# Reading a minibinder's interface with a NIPSNAP protein

The starting design, an 83-residue minibinder, lays its first helix across a NIPSNAP domain-containing protein from Pseudomonadota, with support from its second helix. All structures and binding effects here are computed, and none has been tested experimentally.

Target: MFYEMRTYTIQIGKMQTYLKHFEENGLPVISRYTTLVGWWYTEIGELNQVIHIWAYESLDERIKKRTALYQDPDWLEGFVPIAFPMLEKMESKLLMPAAFSPIK

Starting design: SEEEKEERLKYYIKKKIIEAQNAAEELLMLRWMLKAAREEAKAEGGFITEEDLEEILKILDEIMETIEKIDRAIDKVYKKVQQ

In silico complex, binder last:
Amino acid sequence: MFYEMRTYTIQIGKMQTYLKHFEENGLPVISRYTTLVGWWYTEIGELNQVIHIWAYESLDERIKKRTALYQDPDWLEGFVPIAFPMLEKMESKLLMPAAFSPIK
Amino acid sequence: SEEEKEERLKYYIKKKIIEAQNAAEELLMLRWMLKAAREEAKAEGGFITEEDLEEILKILDEIMETIEKIDRAIDKVYKKVQQ
Repeated sequence: MFYEMRTYTIQIGKMQTYLKHFEENGLPVISRYTTLVGWWYTEIGELNQVIHIWAYESLDERIKKRTALYQDPDWLEGFVPIAFPMLEKMESKLLMPAAFSPIK
Repeated sequence: SEEEKEERLKYYIKKKIIEAQNAAEELLMLRWMLKAAREEAKAEGGFITEEDLEEILKILDEIMETIEKIDRAIDKVYKKVQQ
């Protein structure tokens, strides 16, 4: 299993709007292609960030699934045009589980 | 072995394709930055025309397609090796 941790910085004052838009219009669409492990937003520390982790069985699967996501009109035309203006930054890290991780 | 070397190279290339896809996704945010600059240009007589914006946005859309073409080309090479 490969895991991708995505960290987005949300514009000040847009967090609740972003969360609602993702839950209603993003999650149902991206769930067709990818497996959610967890979805968080920052409460203390570096604020206005969302952190979410996705599971993939291979790098090829990750490439193909994200490609298909960005060809889905519900994503590209329905979710992205409202969501992306609320973002200041997008970061991603591809992760491998350590042998002692409870999630492998 | 040559098979192990080929698999390590394929793995490295696929990692780079993923990095490129992530960078292309970040470039999609340019659509909204450029649209905001265009709205300012309408009000102030600024530097971005409608034609400039359309040209830039078209090129941005093509980047995602180009990355997918590279991935397909890599897959095709590795299928030939198995024949």

At one end of the interface, binder Lys14 and Ile18 rest against target Leu59 and Ile63. In the middle, binder Gln21, Asn22 and Glu25 meet a cluster of target arginines. Farther along, binder Leu28 and Trp32 cover a hydrophobic patch around target Phe84. Each variant mutates the running best, initially this design.

## The rim near target Met90

Problem: Binder Glu26 only grazes target Met90. Is Glu26Lys an upgrade?

Solution: Yes, a predicted upgrade, and the new running best. Lysine also just grazes Met90, but binder Tyr78 now meets target Ile63, and binder Asp71 and Asp75 no longer sit near target Asp60. Reduced charge repulsion may explain the gain.

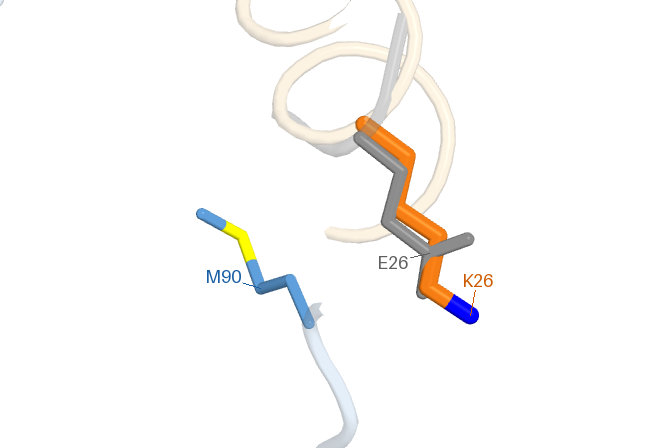
Glu26Lys beside target Met90, with the old side chain gray, the new one orange and the target blue. Here and below, any dashes link polar atoms that lie close in one sampled model; the description keeps to bonds found in a majority of the models.

## The two hydrophobic patches

Problem: Binder Ile17 touches target Ile63, while binder Leu28 contacts target Tyr70, Val80 and Phe84. Is binding up, down or flat after Ile17Lys and Leu28Tyr?

Solution: Down, in the model. Lys17 still reaches Ile63, but Tyr28 keeps only Phe84. The ring may fit poorly, though either mutation could be responsible.

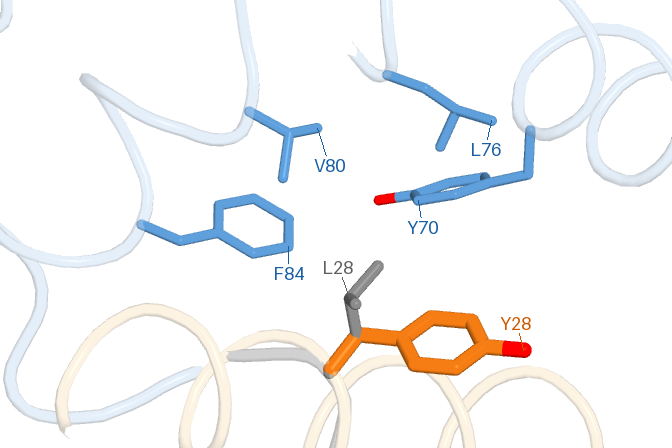
Leu28Tyr among target Tyr70, Leu76, Val80 and Phe84.

Problem: Binder Ile17 leans on target Ile63, and binder Trp32 on target Pro81, Phe84 and Pro85. In which direction do Ile17Trp and Trp32Val push binding?

Solution: Downward, by prediction. Both positions keep their partners, but binder Ala36 and Tyr78 lose packing. Valine probably covers less surface, although Trp17 may also contribute.

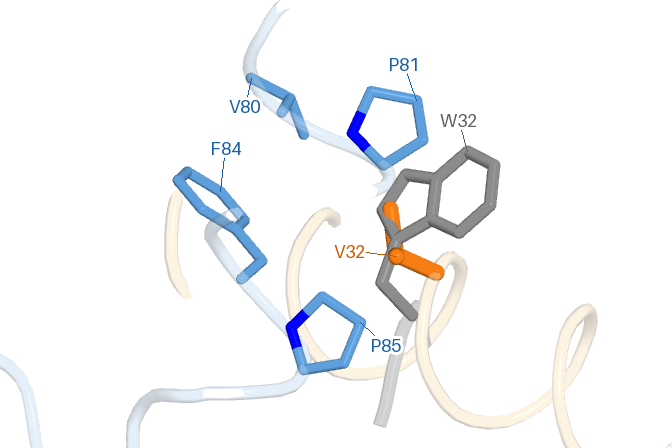
Trp32Val facing target Val80, Pro81, Phe84 and Pro85.

Problem: Binder Lys14 lies along target Leu59, Asp60 and Ile63, forming a salt bridge with Asp60. Would the Lys14Thr variant outcompete the running best?

Solution: No, it is expected to lose. Threonine touches only Leu59, suggesting that lysine's reach and positive charge matter here.

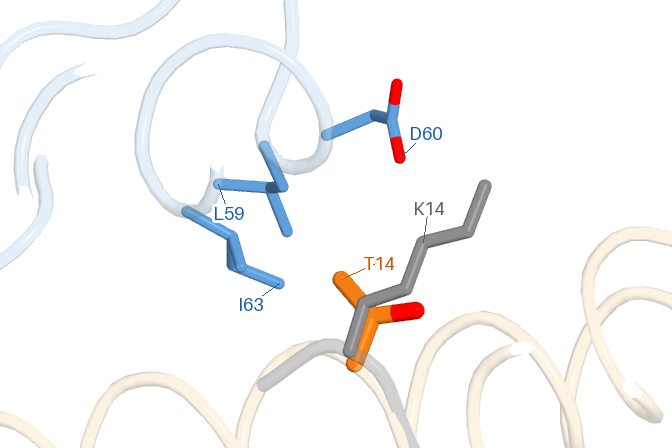
Lys14Thr beside target Leu59, Asp60 and Ile63.

Problem: Binder Ile17 contacts target Ile63, and binder Gln21 hydrogen-bonds to target Arg62 and Thr67. Is Ile17Leu with Gln21Asn an upgrade?

Solution: No, a large predicted downgrade. Leu17 has no stable contact, and Asn21 merely brushes Thr67. Asparagine, one carbon shorter, probably cannot span the gap, but the two effects are not separated.

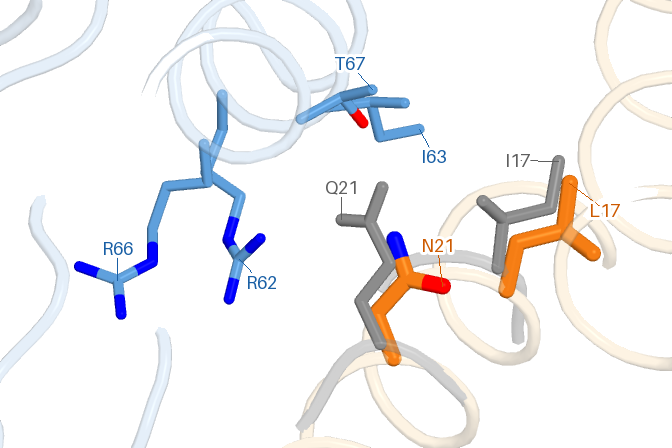
Gln21Asn and Ile17Leu near target Arg62, Ile63, Arg66 and Thr67.

Problem: Binder Leu28 nestles against target Tyr70, Val80 and Phe84. Up, down or flat: binding after Leu28Lys?

Solution: Down, as computed. Lysine only skims Tyr70 and Phe84, and its charge likely suits this nonpolar patch poorly.

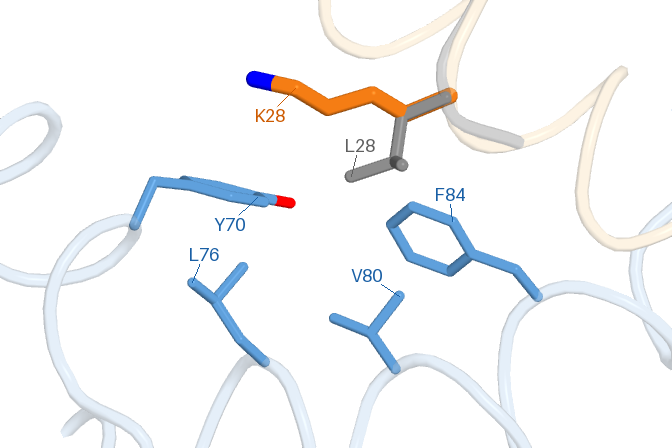
Leu28Lys among target Tyr70, Leu76, Val80 and Phe84.

Problem: Leu28Val shortens the binder side chain touching those same three target residues. In which direction does it push binding?

Solution: Nowhere; predicted binding stays about level, and Leu28 remains. Valine keeps only Phe84, as tyrosine did, so aliphatic character may matter more than retaining every contact.

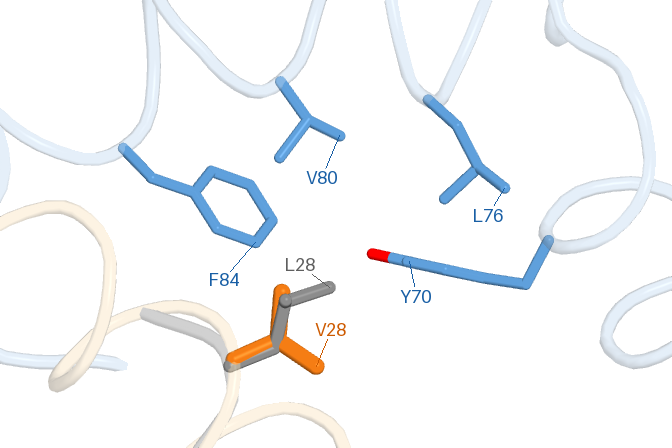
Leu28Val among target Tyr70, Leu76, Val80 and Phe84.

## The polar center and its flanks

Problem: Binder Gln21 hydrogen-bonds to target Arg62 and Thr67. Binder Glu25 forms salt bridges with target Arg6 and Arg66, hydrogen-bonds to Tyr70, and lies against Tyr70, Phe84 and Met90, which binder Lys26 grazes. Would a variant with Gln21Arg, Glu25Ile and Lys26Ala outcompete the running best?

Solution: No, the prediction has it losing. Arg21 bonds only to Thr67, Ile25 keeps the packing without the polar bonds, and Ala26 makes no lasting contact. Thinning the polar network at two positions may be too costly.

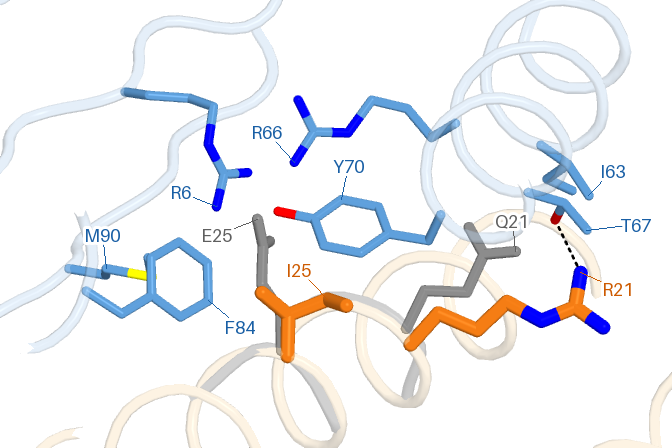
Glu25Ile and Gln21Arg near target Arg6, Arg66, Thr67 and Tyr70.

Problem: Binder Met29 rests on target Phe84, Leu87 and Met90, while binder Met33 skims target Gln11, Phe84, Pro85 and Leu87. Is Met29Trp with Met33Trp an upgrade?

Solution: No, more of a sidegrade in the model, so both methionines stay. Trp29 adds target Glu88 and Lys89 and bonds to the backbone of Phe84 and Leu87, while Trp33 settles on Pro85. These added contacts leave the flat result unexplained.

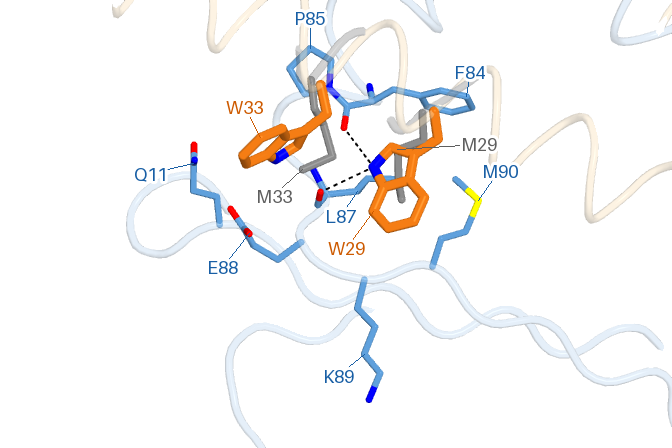
Met29Trp and Met33Trp near target Phe84, Pro85, Leu87 and Met90.

Problem: Binder Ile18 sits among target Leu59, Arg62, Ile63 and Leu94, and binder Ala36 touches target Pro85. Is binding up, down or flat after Ile18Gln and Ala36Phe?

Solution: Sharply down, by prediction. The binder cannot be placed reliably, so its new contacts are unknown. Burying a polar amide or crowding Pro85 could each be to blame.

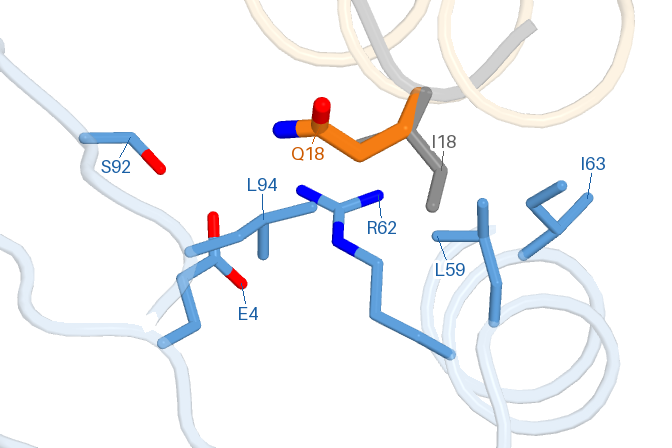
Ile18Gln with target Leu59, Arg62, Ile63 and Leu94.

Problem: Binder Glu25 pairs with target Arg6 and Arg66, and binder Leu28 contacts target Tyr70, Val80 and Phe84. Which way do Glu25Val and Leu28Met push binding?

Solution: Neither way in the model, and the running best stands. Val25 loses the salt bridges but still touches target Tyr70, Phe84 and Met90, while Met28 trades target Val80 for Leu76. Nonpolar packing may offset the missing bonds.

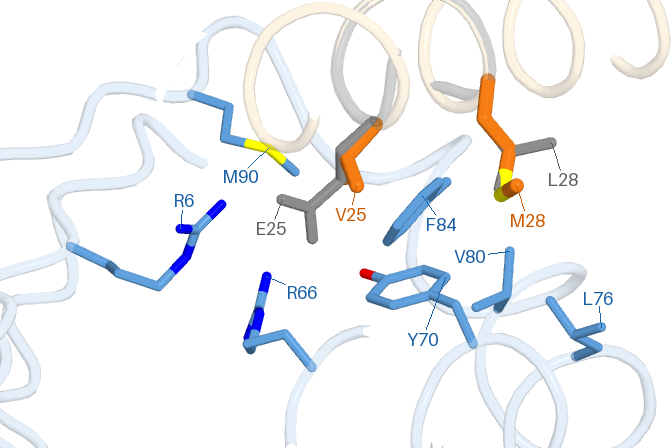
Glu25Val and Leu28Met near target Arg6, Arg66, Tyr70 and Phe84.

## The second helix and the Phe84 surface

Problem: Binder Glu25 links the target's arginines with its Tyr70, Phe84 and Met90. Binder Tyr78 hydrogen-bonds to target Asp60 and touches Ile63, and binder Gln82 brushes target Lys64. Would a variant with Glu25Asn, Tyr78Leu and Gln82Phe outcompete the running best?

Solution: No, it is predicted to fall behind. Leu78 keeps only Ile63, Phe82 meets Asp60, and Asn25 retains just its Tyr70 packing. Asparagine offers neither salt bridges nor broad packing, a plausible part of the loss.

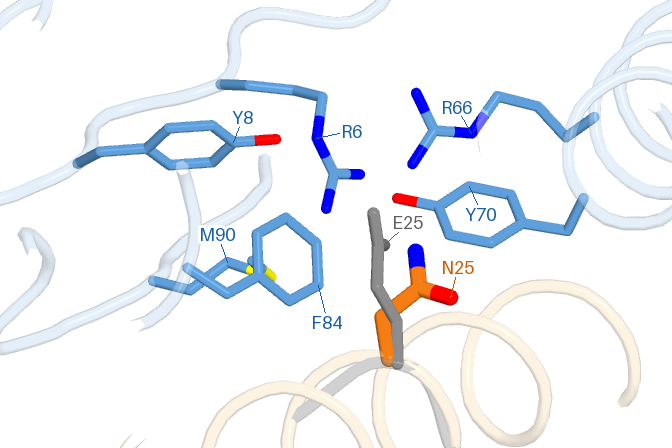
Glu25Asn among target Arg6, Arg66, Tyr70, Phe84 and Met90.

Problem: Binder Trp32 covers target Pro81, Phe84 and Pro85, while binder Gln82 hardly reaches target Lys64. Is Trp32Ile with Gln82Trp an upgrade?

Solution: No, a computed downgrade. Ile32 exchanges target Pro81 for Val80, Trp82 finds no consistent partner, and binder Ala36 loses Pro85. This again hints that the large ring at position 32 is useful.

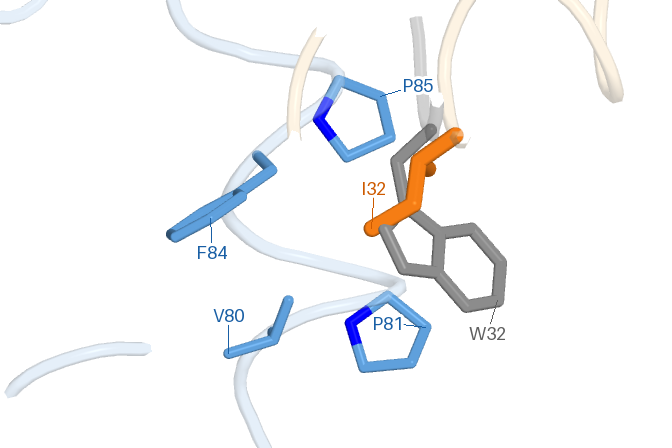
Trp32Ile facing target Val80, Pro81, Phe84 and Pro85.

Problem: Binder Glu25 makes polar bonds to target Arg6, Arg66 and Tyr70, as binder Tyr78 does to target Asp60. Up, down or flat: binding after Glu25Leu and Tyr78Phe?

Solution: Up, by prediction, and both are carried forward. Leu25 fits against target Tyr70, Trp75, Phe84 and Met90, and Phe78 against target Asp60, Ile63 and Lys64. The backbone of binder Gln83 now bonds to Asp60. Broader packing may outweigh the lost bonds.

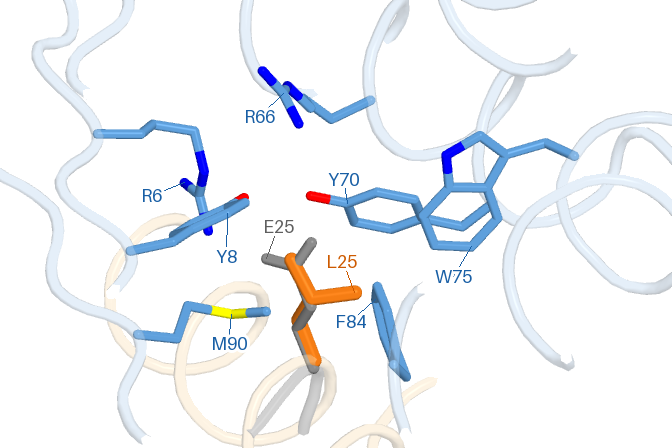
Glu25Leu among target Arg6, Arg66, Tyr70, Trp75 and Phe84.

Problem: Binder Trp32 covers target Val80, Pro81, Phe84 and Pro85; binder Met33 skims target Phe84, Leu87 and Glu88; and binder Phe78 meets target Asp60, Ile63 and Lys64. In which direction do Trp32Glu, Met33Arg and Phe78Tyr push binding?

Solution: Downward in the model, so none is kept. Arg33 gains a salt bridge to Glu88, and Tyr78 bonds to Asp60 while binder Gln83 lets go. Glu32 keeps the same neighbors, but placing a charge among them probably hurts.

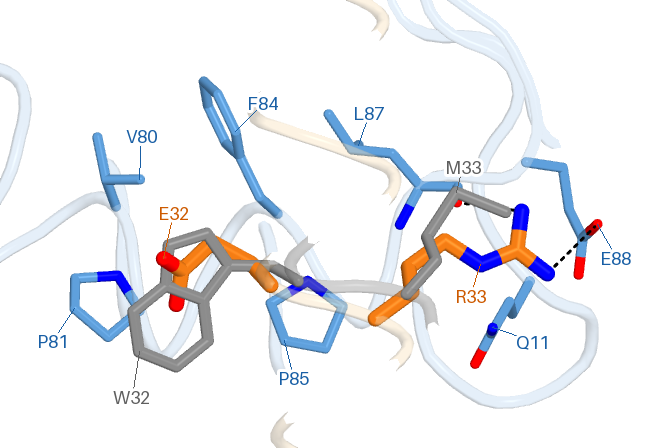
Trp32Glu and Met33Arg near target Phe84, Pro85, Leu87 and Glu88.

Problem: Binder Leu25 contacts target Tyr70, Trp75, Phe84 and Met90, while binder Lys26 and Met33 lightly touch the target's stretch from Phe84 to Met90. Would a variant with Leu25Glu, Lys26Gln and Met33Arg outcompete the running best?

Solution: Yes, it is predicted to, and it becomes the running best. Glu25 restores salt bridges to target Arg6 and Arg66, and Gln26 bonds to the Met90 backbone. Arg33 touches target Pro85, bonds to the Leu87 backbone and pairs with Glu88. These polar links plausibly help together.

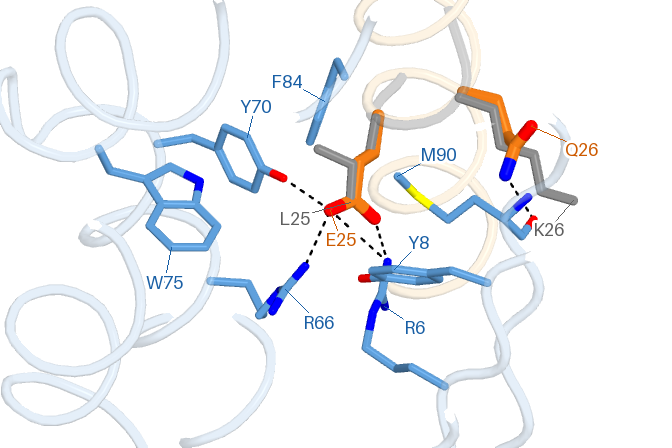
Leu25Glu and Lys26Gln near target Arg6, Arg66, Tyr70 and Met90.

## The whole interface

That variant is the overall best, predicted to bind far better than the start. Its net mutations are Glu26Gln, Met33Arg and Tyr78Phe.

Final design: SEEEKEERLKYYIKKKIIEAQNAAEQLLMLRWRLKAAREEAKAEGGFITEEDLEEILKILDEIMETIEKIDRAIDKVFKKVQQ

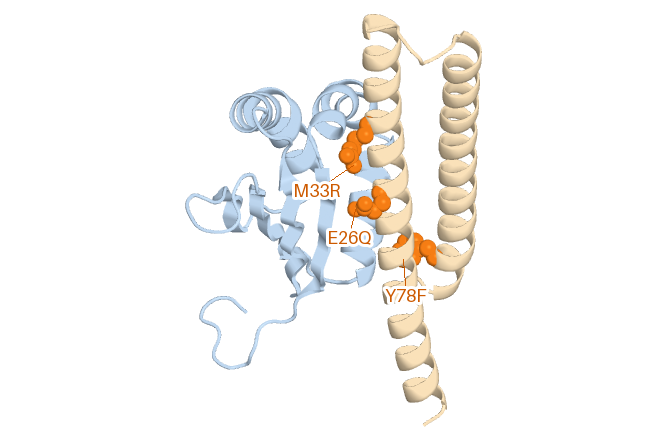
The final complex, with the target pale blue, the binder pale orange and side chains that differ from the start as orange spheres.

Around target Leu59, Asp60 and Ile63, the predictions favor a long, positive side chain at binder position 14, isoleucines at 17 and 18, and phenylalanine at 78. Around target Phe84, they favor an aliphatic residue at binder position 28 and tryptophan at 32.

Between these patches, the best design uses binder Gln21 and Asn22 for hydrogen bonds, with Gln26 and Arg33 bonding along the rim. Position 25 appears to accept either glutamate for salt bridges or leucine for packing.

The predictions argue against shortening binder Lys14 or Gln21, putting charge at 28 or 32, shrinking Trp32, or combining a polar residue at 18 with bulk at 36. Except at positions 14 and 28, these lessons rest on combined mutations and are less certain.